Student: The target is a response regulatory domain-containing protein from unclassified Elusimicrobiota.

Target sequence: MALIMIAEDDEHLTRILKDFLRSRGHQVFSVADGVNASIRAQEWKPQLIIMDIMMPGAYGTSAFRSMEAAGVTRTTPVIFLTALPREKAAQIVPATATTRLLLKPLSLQDLAAVMAELLPESDPASGAGER

Starting binder: EEKTEEERDEEYLDYLRKKKARIAFVLGEAEERGGMSPDDIEAIKSYLRRIEEALEELERRKEARQ

This is the structural model for those sequences.
């Protein structure tokens, strides 16, 4: 179980994502506004952020850059969603070990796979052999 | 109480159908009025194409389950 923030202004997509993530046992909250995204992320410290790449943040910068400046993204993985072509989106978002980019329309199966890379569920580790 | 995976898939399919209609409307307005850059128009067309492809695939998978 993880605390997940969704930063997306499409209310229908947000509802679909909340239903999906809650069915997998996660706690989920959402913001529709990039300024509030940075504030709520600092306040609630989600373990994963799923956000639309195009959400505006403070001072004419993106919401992601605002969260970077606030230190939120140093330890919090981010999955970016975008309607932009991949090539344009890649120019905007960093390619790091803790960021991922998914194009809209999403595959919920792909979202689950990417989440597993960033939020490993507690697996029963084999008690025998090397880990 | 909880939605099944099939019920969630059906809701997502419905969402995509509605999104397709909205994006197609936005594209039609942009092409008719002008004033939007060619790059922005192409980005909208690219997104609409991806929505159409996703719908075709999801509808094909739904029919295969029946």
């Amino acid at each position: 179980m993880a605390l997940i923030m969704i930063a997306e202004d499409d209310e229908h997509l947000t509802r679909i994502l909340k239903d999906f993530l809650r069915s997998r046992g996660h706690q989920v909250f959402s913001v529709a506004d990039g300024v509030n995204a940075s504030i709520r992320a600092q306040e609630w410290k989600p373990q994963l952020i799923i956000m639309d790449i195009m959400m505006p943040g403070a001072y004419g910068t993106s919401a992601f850059r605002s969260m970077e400046a606030a230190g939120v993204t140093r330890t919090t993985p981010v999955i970016f969603l975008t309607a932009l072509p991949r090539e344009k989106a890649a120019q905007i978002v960093p390619a790091t070990a803790t960021t991922r980019l998914l194009l809209k329309p999403l595959s919920l199966q792909d979202l689950a796979a990417v989440m597993a890379e960033l939020l490993p569920e507690s697996d029963p580790a084999s008690g025998a052999g090397e880990r | 109480e909880e939605k099944t995976e099939e019920e969630r898939d059906e809701e997502y399919l419905d969402y995509l159908r509605k999104k397709k209609a909205r994006i197609a409307f936005v594209l039609g307005e942009a092409e008719e009025r002008g004033g939007m850059s060619p790059d922005d128009i192409e980005a909208i067309k690219s997104y609409l194409r991806r929505i159409e492809e996703a719908l075709e695939e999801l509808e094909r998978r739904k029919e295969a389950r029946q």

Tutor: Every structure and change in binding we discuss is computed, not measured.

Student: What does the binder mutation p.Glu11Met do?

Tutor: Computed binding goes down. Glu11, in helix 1, lies near the target's similarly charged Asp19. Methionine removes that repulsion and rests against target Arg15, while binder Arg8 gains a salt bridge to Asp19. These look helpful, so the contacts don't explain the loss.

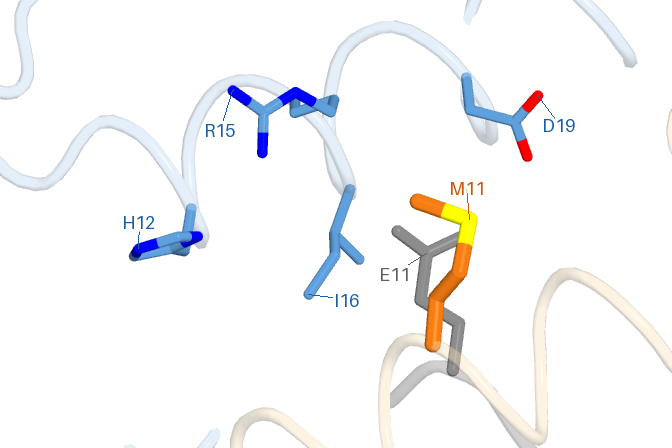
The p.Glu11Met site, with the old side chain gray, the new one orange, and target His12, Arg15, Ile16 and Asp19 blue. Each close-up shows one of several predicted models, with close polar atoms joined by dashes; the discussion ignores those that don't recur across predictions.

Student: And p.Tyr15Gln, a turn further along?

Tutor: It sends computed binding down sharply. The parent's Tyr15 hydrogen-bonds to target Asp10 and nestles against Asp10, His12, Leu13 and Ile16. With glutamine, no reliable complex is predicted, suggesting that a polar tip cannot replace the ring.

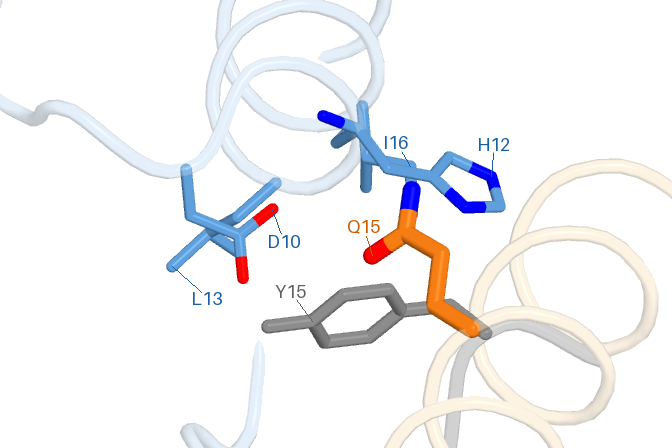
The p.Tyr15Gln variant laid onto the parent's pose, beside target Asp10, His12, Leu13 and Ile16.

Student: What about p.Tyr15Ala?

Tutor: Again computed binding goes far down, and the binder's placement is uncertain. A methyl group presumably leaves most of the tyrosine's patch uncovered.

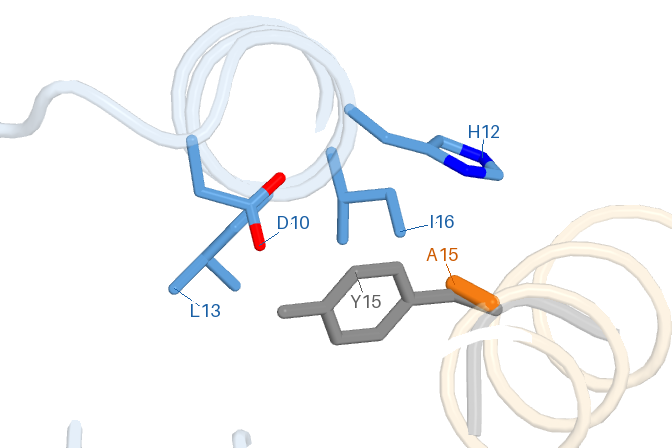
The p.Tyr15Ala variant in the parent's pose, with target Asp10, His12, Leu13 and Ile16.

Student: How does p.Tyr12Arg fare?

Tutor: Computed binding falls steeply. Tyr12, in helix 1, touches target Ile16 and Leu106 and hydrogen-bonds to the latter's backbone. Arginine yields no dependable pose, probably because its charge suits this greasy surface poorly.

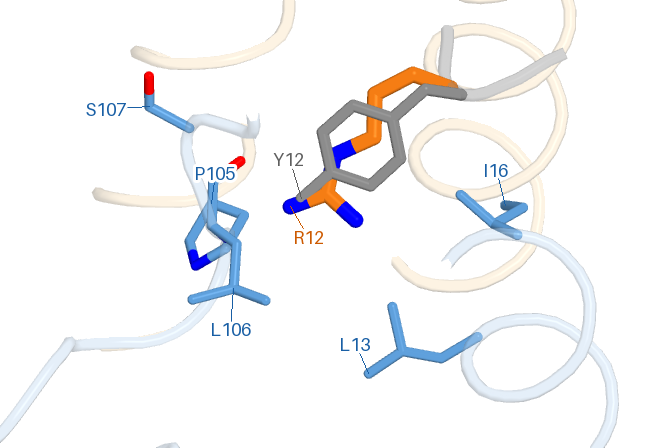
The p.Tyr12Arg variant overlaid on the parent's pose, near target Leu13, Ile16, Pro105 and Leu106.

Student: Back at position 15, what does p.Tyr15Asp do?

Tutor: It takes computed binding a long way down, with no convincing arrangement predicted. Aspartate lacks the ring and would probably also repel target Asp10.

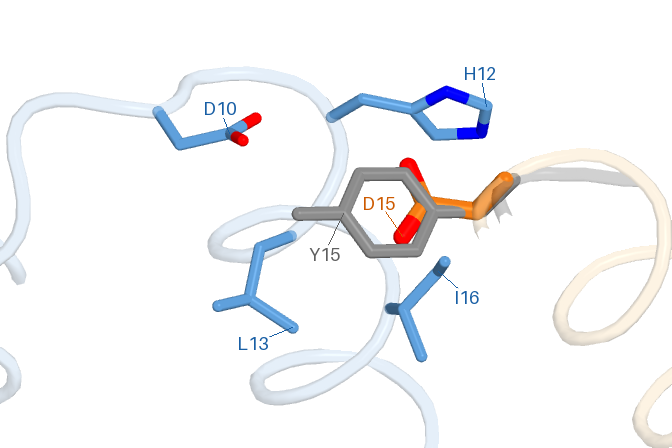
The p.Tyr15Asp variant placed in the parent's pose, facing target Asp10, His12, Leu13 and Ile16.

Student: Suppose a step combines p.Arg8Tyr and p.Tyr47Phe?

Tutor: Down goes computed binding. In helix 1, Arg8 only grazes target Asp19, Phe20 and Ser23; tyrosine lies against the first two and hydrogen-bonds to Ser23 and the Asp19 backbone. In helix 2, Phe47 keeps tyrosine's contacts with target Ala83, Lys104 and Pro105. The contacts reveal no cause, and neither mutation can be singled out.

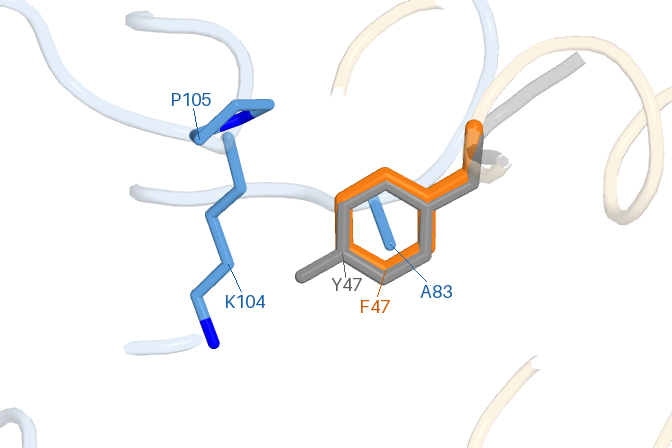
The p.Tyr47Phe site with target Ala83, Lys104 and Pro105.

Student: What of p.Leu16Asp, p.Leu27Ile and p.Glu56Ala together?

Tutor: Computed binding drops heavily, and the pose becomes unreliable. Leu16, in helix 1, leans on target Pro105, whereas binder Leu27 and Glu56 make no lasting target contact. Putting charge into that nonpolar contact is the likeliest cause, though this step doesn't isolate it.

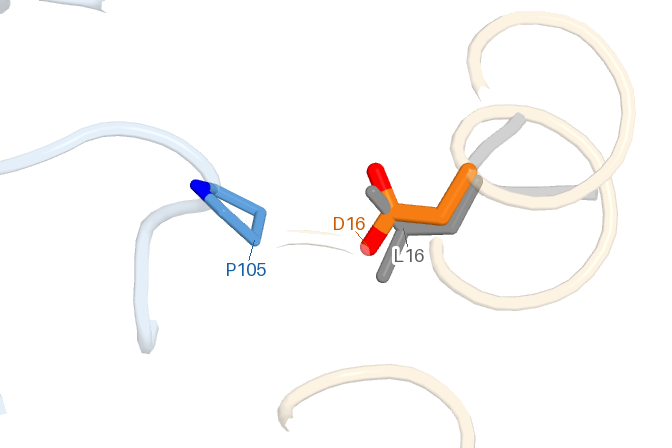
The p.Leu16Asp mutation laid onto the parent's pose, beside target Pro105.

Student: And reversing a charge with p.Lys19Asp?

Tutor: That lowers computed binding. Lys19, in helix 1, forms a salt bridge with target Asp10. Aspartate puts two negative charges together instead, and binder Tyr15 loses its hydrogen bond to Asp10. Both effects plausibly contribute.

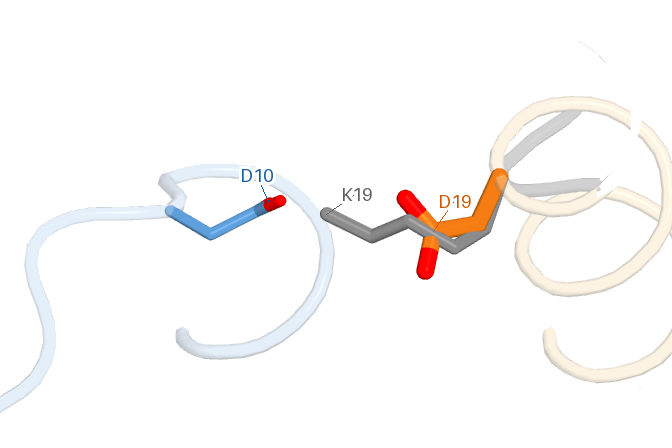
The p.Lys19Asp site opposite target Asp10.

Student: What happens with p.Tyr15Val plus p.Ile51Phe?

Tutor: Computed binding goes down a great deal, leaving no trustworthy pose. Valine removes the ring at position 15, as in earlier large losses. Ile51, in helix 2, touches target Pro105, where phenylalanine might be too bulky, but its share is unknown.

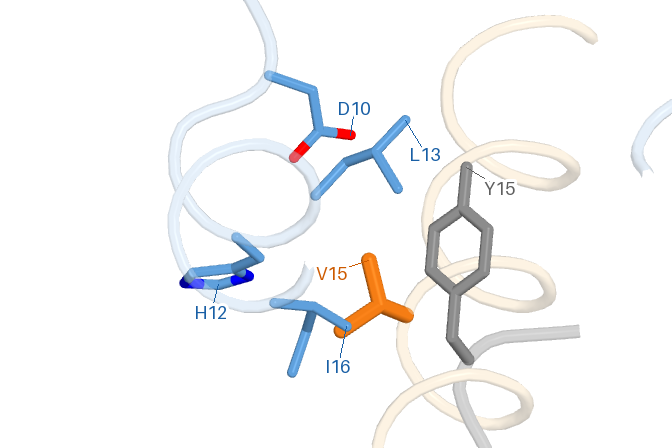
The p.Tyr15Val site with target Asp10, His12, Leu13 and Ile16.

Student: How about p.Tyr47Gln?

Tutor: There is a large fall in computed binding. Tyr47 covers target Ala83, Lys104 and Pro105, and with glutamine the binder cannot be placed confidently. That surface seems to need a broad, largely nonpolar partner.

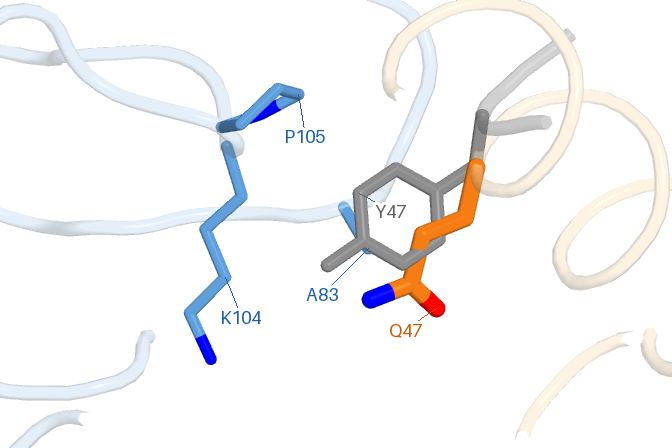
The p.Tyr47Gln site beside target Ala83, Lys104 and Pro105.

Student: What does p.Arg8Lys do?

Tutor: Computed binding goes down, so the starting design is still the parent. Lysine keeps the charge but loses arginine's faint contacts with target Asp19, Phe20 and Ser23, which may be worth something.

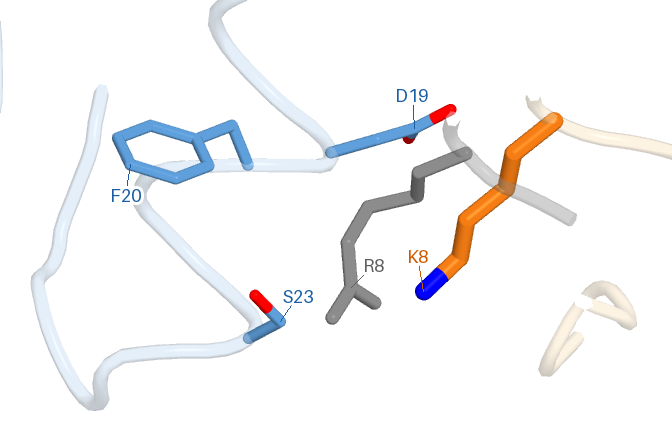
The p.Arg8Lys site near target Asp19, Phe20 and Ser23.

Student: And p.Arg8Leu with p.Glu11Met?

Tutor: Computed binding goes up, and this becomes the parent. Leu8 settles against target Asp19 and Phe20, which arginine only brushes. Met11 trades glutamate's repulsion for contact with target Ile16. Binder Glu2 and Lys3 also gain packing against target Ser23 and Asp19, respectively. Since p.Glu11Met alone loses ground, leucine appears to make the difference, perhaps in cooperation with methionine.

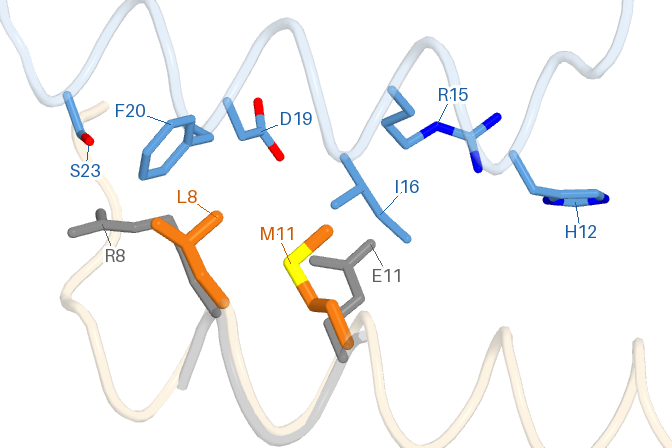
The p.Arg8Leu and p.Glu11Met sites with target Arg15, Ile16, Asp19 and Phe20.

Student: From that parent, what about p.Leu8Phe, p.Asp39Glu and p.Asp40Phe?

Tutor: Together they bring computed binding down. Phe8 keeps leucine's partners and adds target Ser23 and Leu108, but binder Glu2 loses Ser23. In helix 2, position 39 still just skims target Lys88, while position 40 loses its faint contact there. Both steps with a ring at position 8 fare worse, hinting at excess bulk, though neither isolates it.

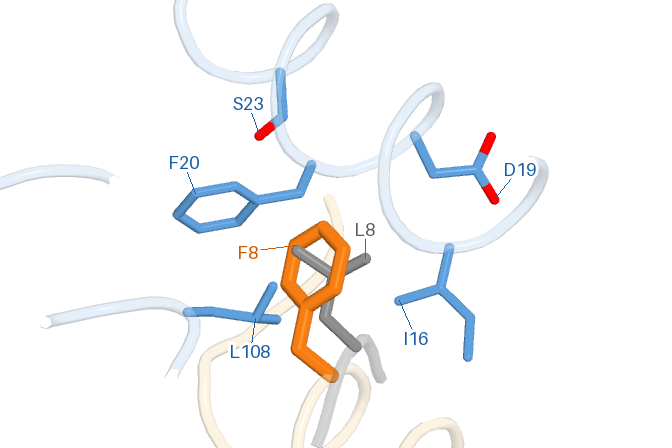
The p.Leu8Phe site among target Ile16, Asp19, Phe20, Ser23 and Leu108.

Student: What comes of p.Glu2Leu?

Tutor: Up goes computed binding, and the mutation is carried forward. This loop position touches target Ser23 both before and after, so the contacts offer little explanation. Leucine may simply be easier to shield from water than glutamate.

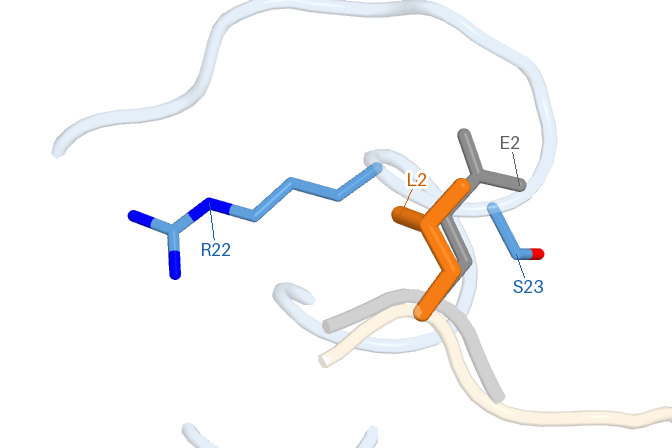
The p.Glu2Leu site beside target Arg22 and Ser23.

Student: And p.Tyr15His?

Tutor: It moves computed binding down. Histidine still meets target His12, Leu13 and Ile16, but loses both the packing and the hydrogen bond with Asp10. A ring seems to preserve the pose, while tyrosine's longer reach adds more.

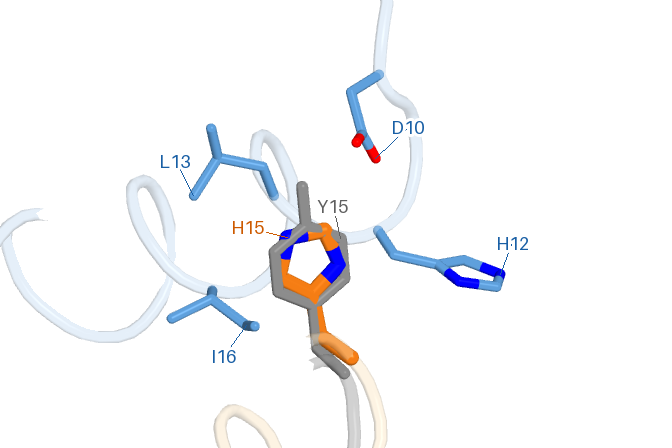
The p.Tyr15His site with target Asp10, His12, Leu13 and Ile16.

Student: How do p.Lys3Phe and p.Leu16Ile do together?

Tutor: Computed binding goes down markedly. Loop position 3 still touches target Asp19, and position 16 still meets target Pro105, but binder Met11 loses target Ile16. That hardly explains so large a fall, and either mutation could be responsible.

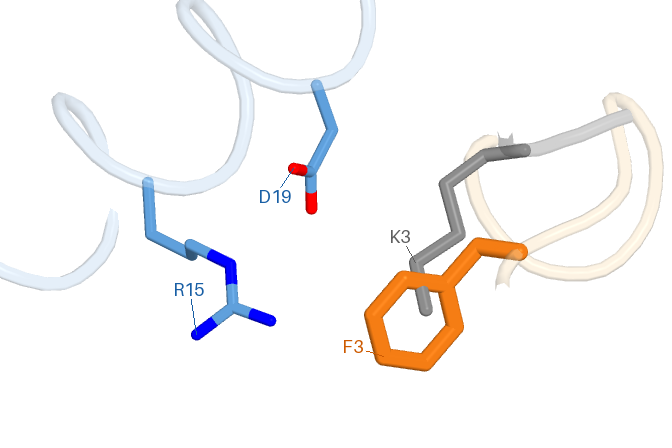
The p.Lys3Phe site near target Arg15 and Asp19.

Student: What about p.Tyr12Met, p.Glu42Asp and p.Ala43Asn?

Tutor: With these, computed binding goes up, and all three are kept. The parent's Tyr12 touches target Ile16, Leu106 and Leu108; methionine retains Ile16 and Leu108 but gives up Leu106, including the backbone hydrogen bond. In helix 2, Asn43 keeps alanine's contact with target Pro85 and adds packing and a hydrogen bond with Lys88. Position 42 has no steady target partner either way. The Lys88 contact may help, but the credit belongs to the set.

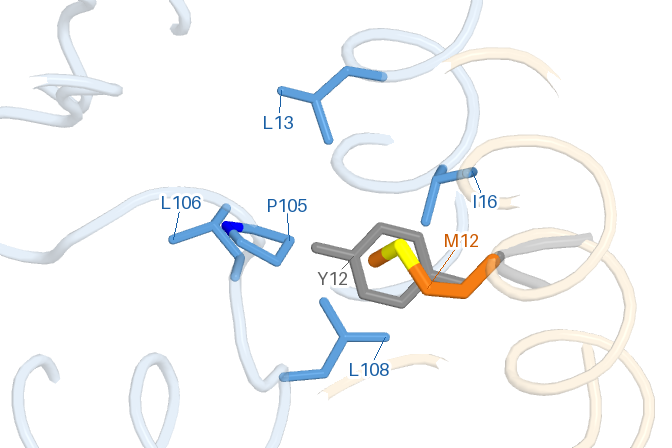
The p.Tyr12Met site among target Leu13, Ile16, Pro105, Leu106 and Leu108.

Student: Which design comes out best overall?

Tutor: The one carrying p.Glu2Leu, p.Arg8Leu, p.Glu11Met, p.Tyr12Met, p.Glu42Asp and p.Ala43Asn. Its computed binding is far above the start's, and its interface is confidently predicted.

Final binder: ELKTEEELDEMMLDYLRKKKARIAFVLGEAEERGGMSPDDIDNIKSYLRRIEEALEELERRKEARQ

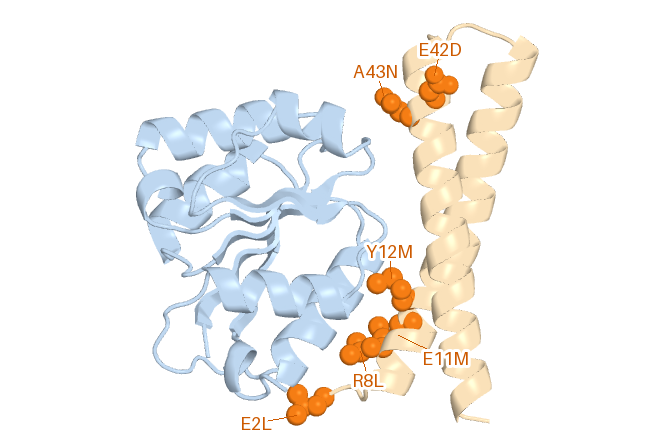
The final complex, with the target pale blue, the binder pale orange and side chains that differ from the start as orange spheres.

Student: So what does this target want from a binder?

Tutor: On helix 1, the predictions favor Tyr15 spanning target Asp10, His12, Leu13 and Ile16, with a positive Lys19 pairing with Asp10. They also favor nonpolar side chains nearby: Leu8 against target Asp19 and Phe20, accompanied by Met11 and Met12 around target Ile16. In the preceding loop, leucine is preferred to glutamate at position 2.

A second patch centers on target Pro105, enclosed by binder Leu16, Ile51, Ala54 and the aromatic Tyr47. Polar contacts flank it in the best model: binder Arg50 hydrogen-bonds to the backbone of target Ala83 and Lys104, while target Lys88 takes a hydrogen bond from binder Asn43 and a salt bridge from binder Asp39.

The predictions disfavor replacing Tyr15, especially with a side chain lacking a ring, as well as arginine at binder position 12, aspartate at 19, glutamine at 47, lysine at 8, and Met11 while Arg8 remains. Rings at position 8 and replacements of Leu16 also look unfavorable, though that evidence comes only from combined mutations.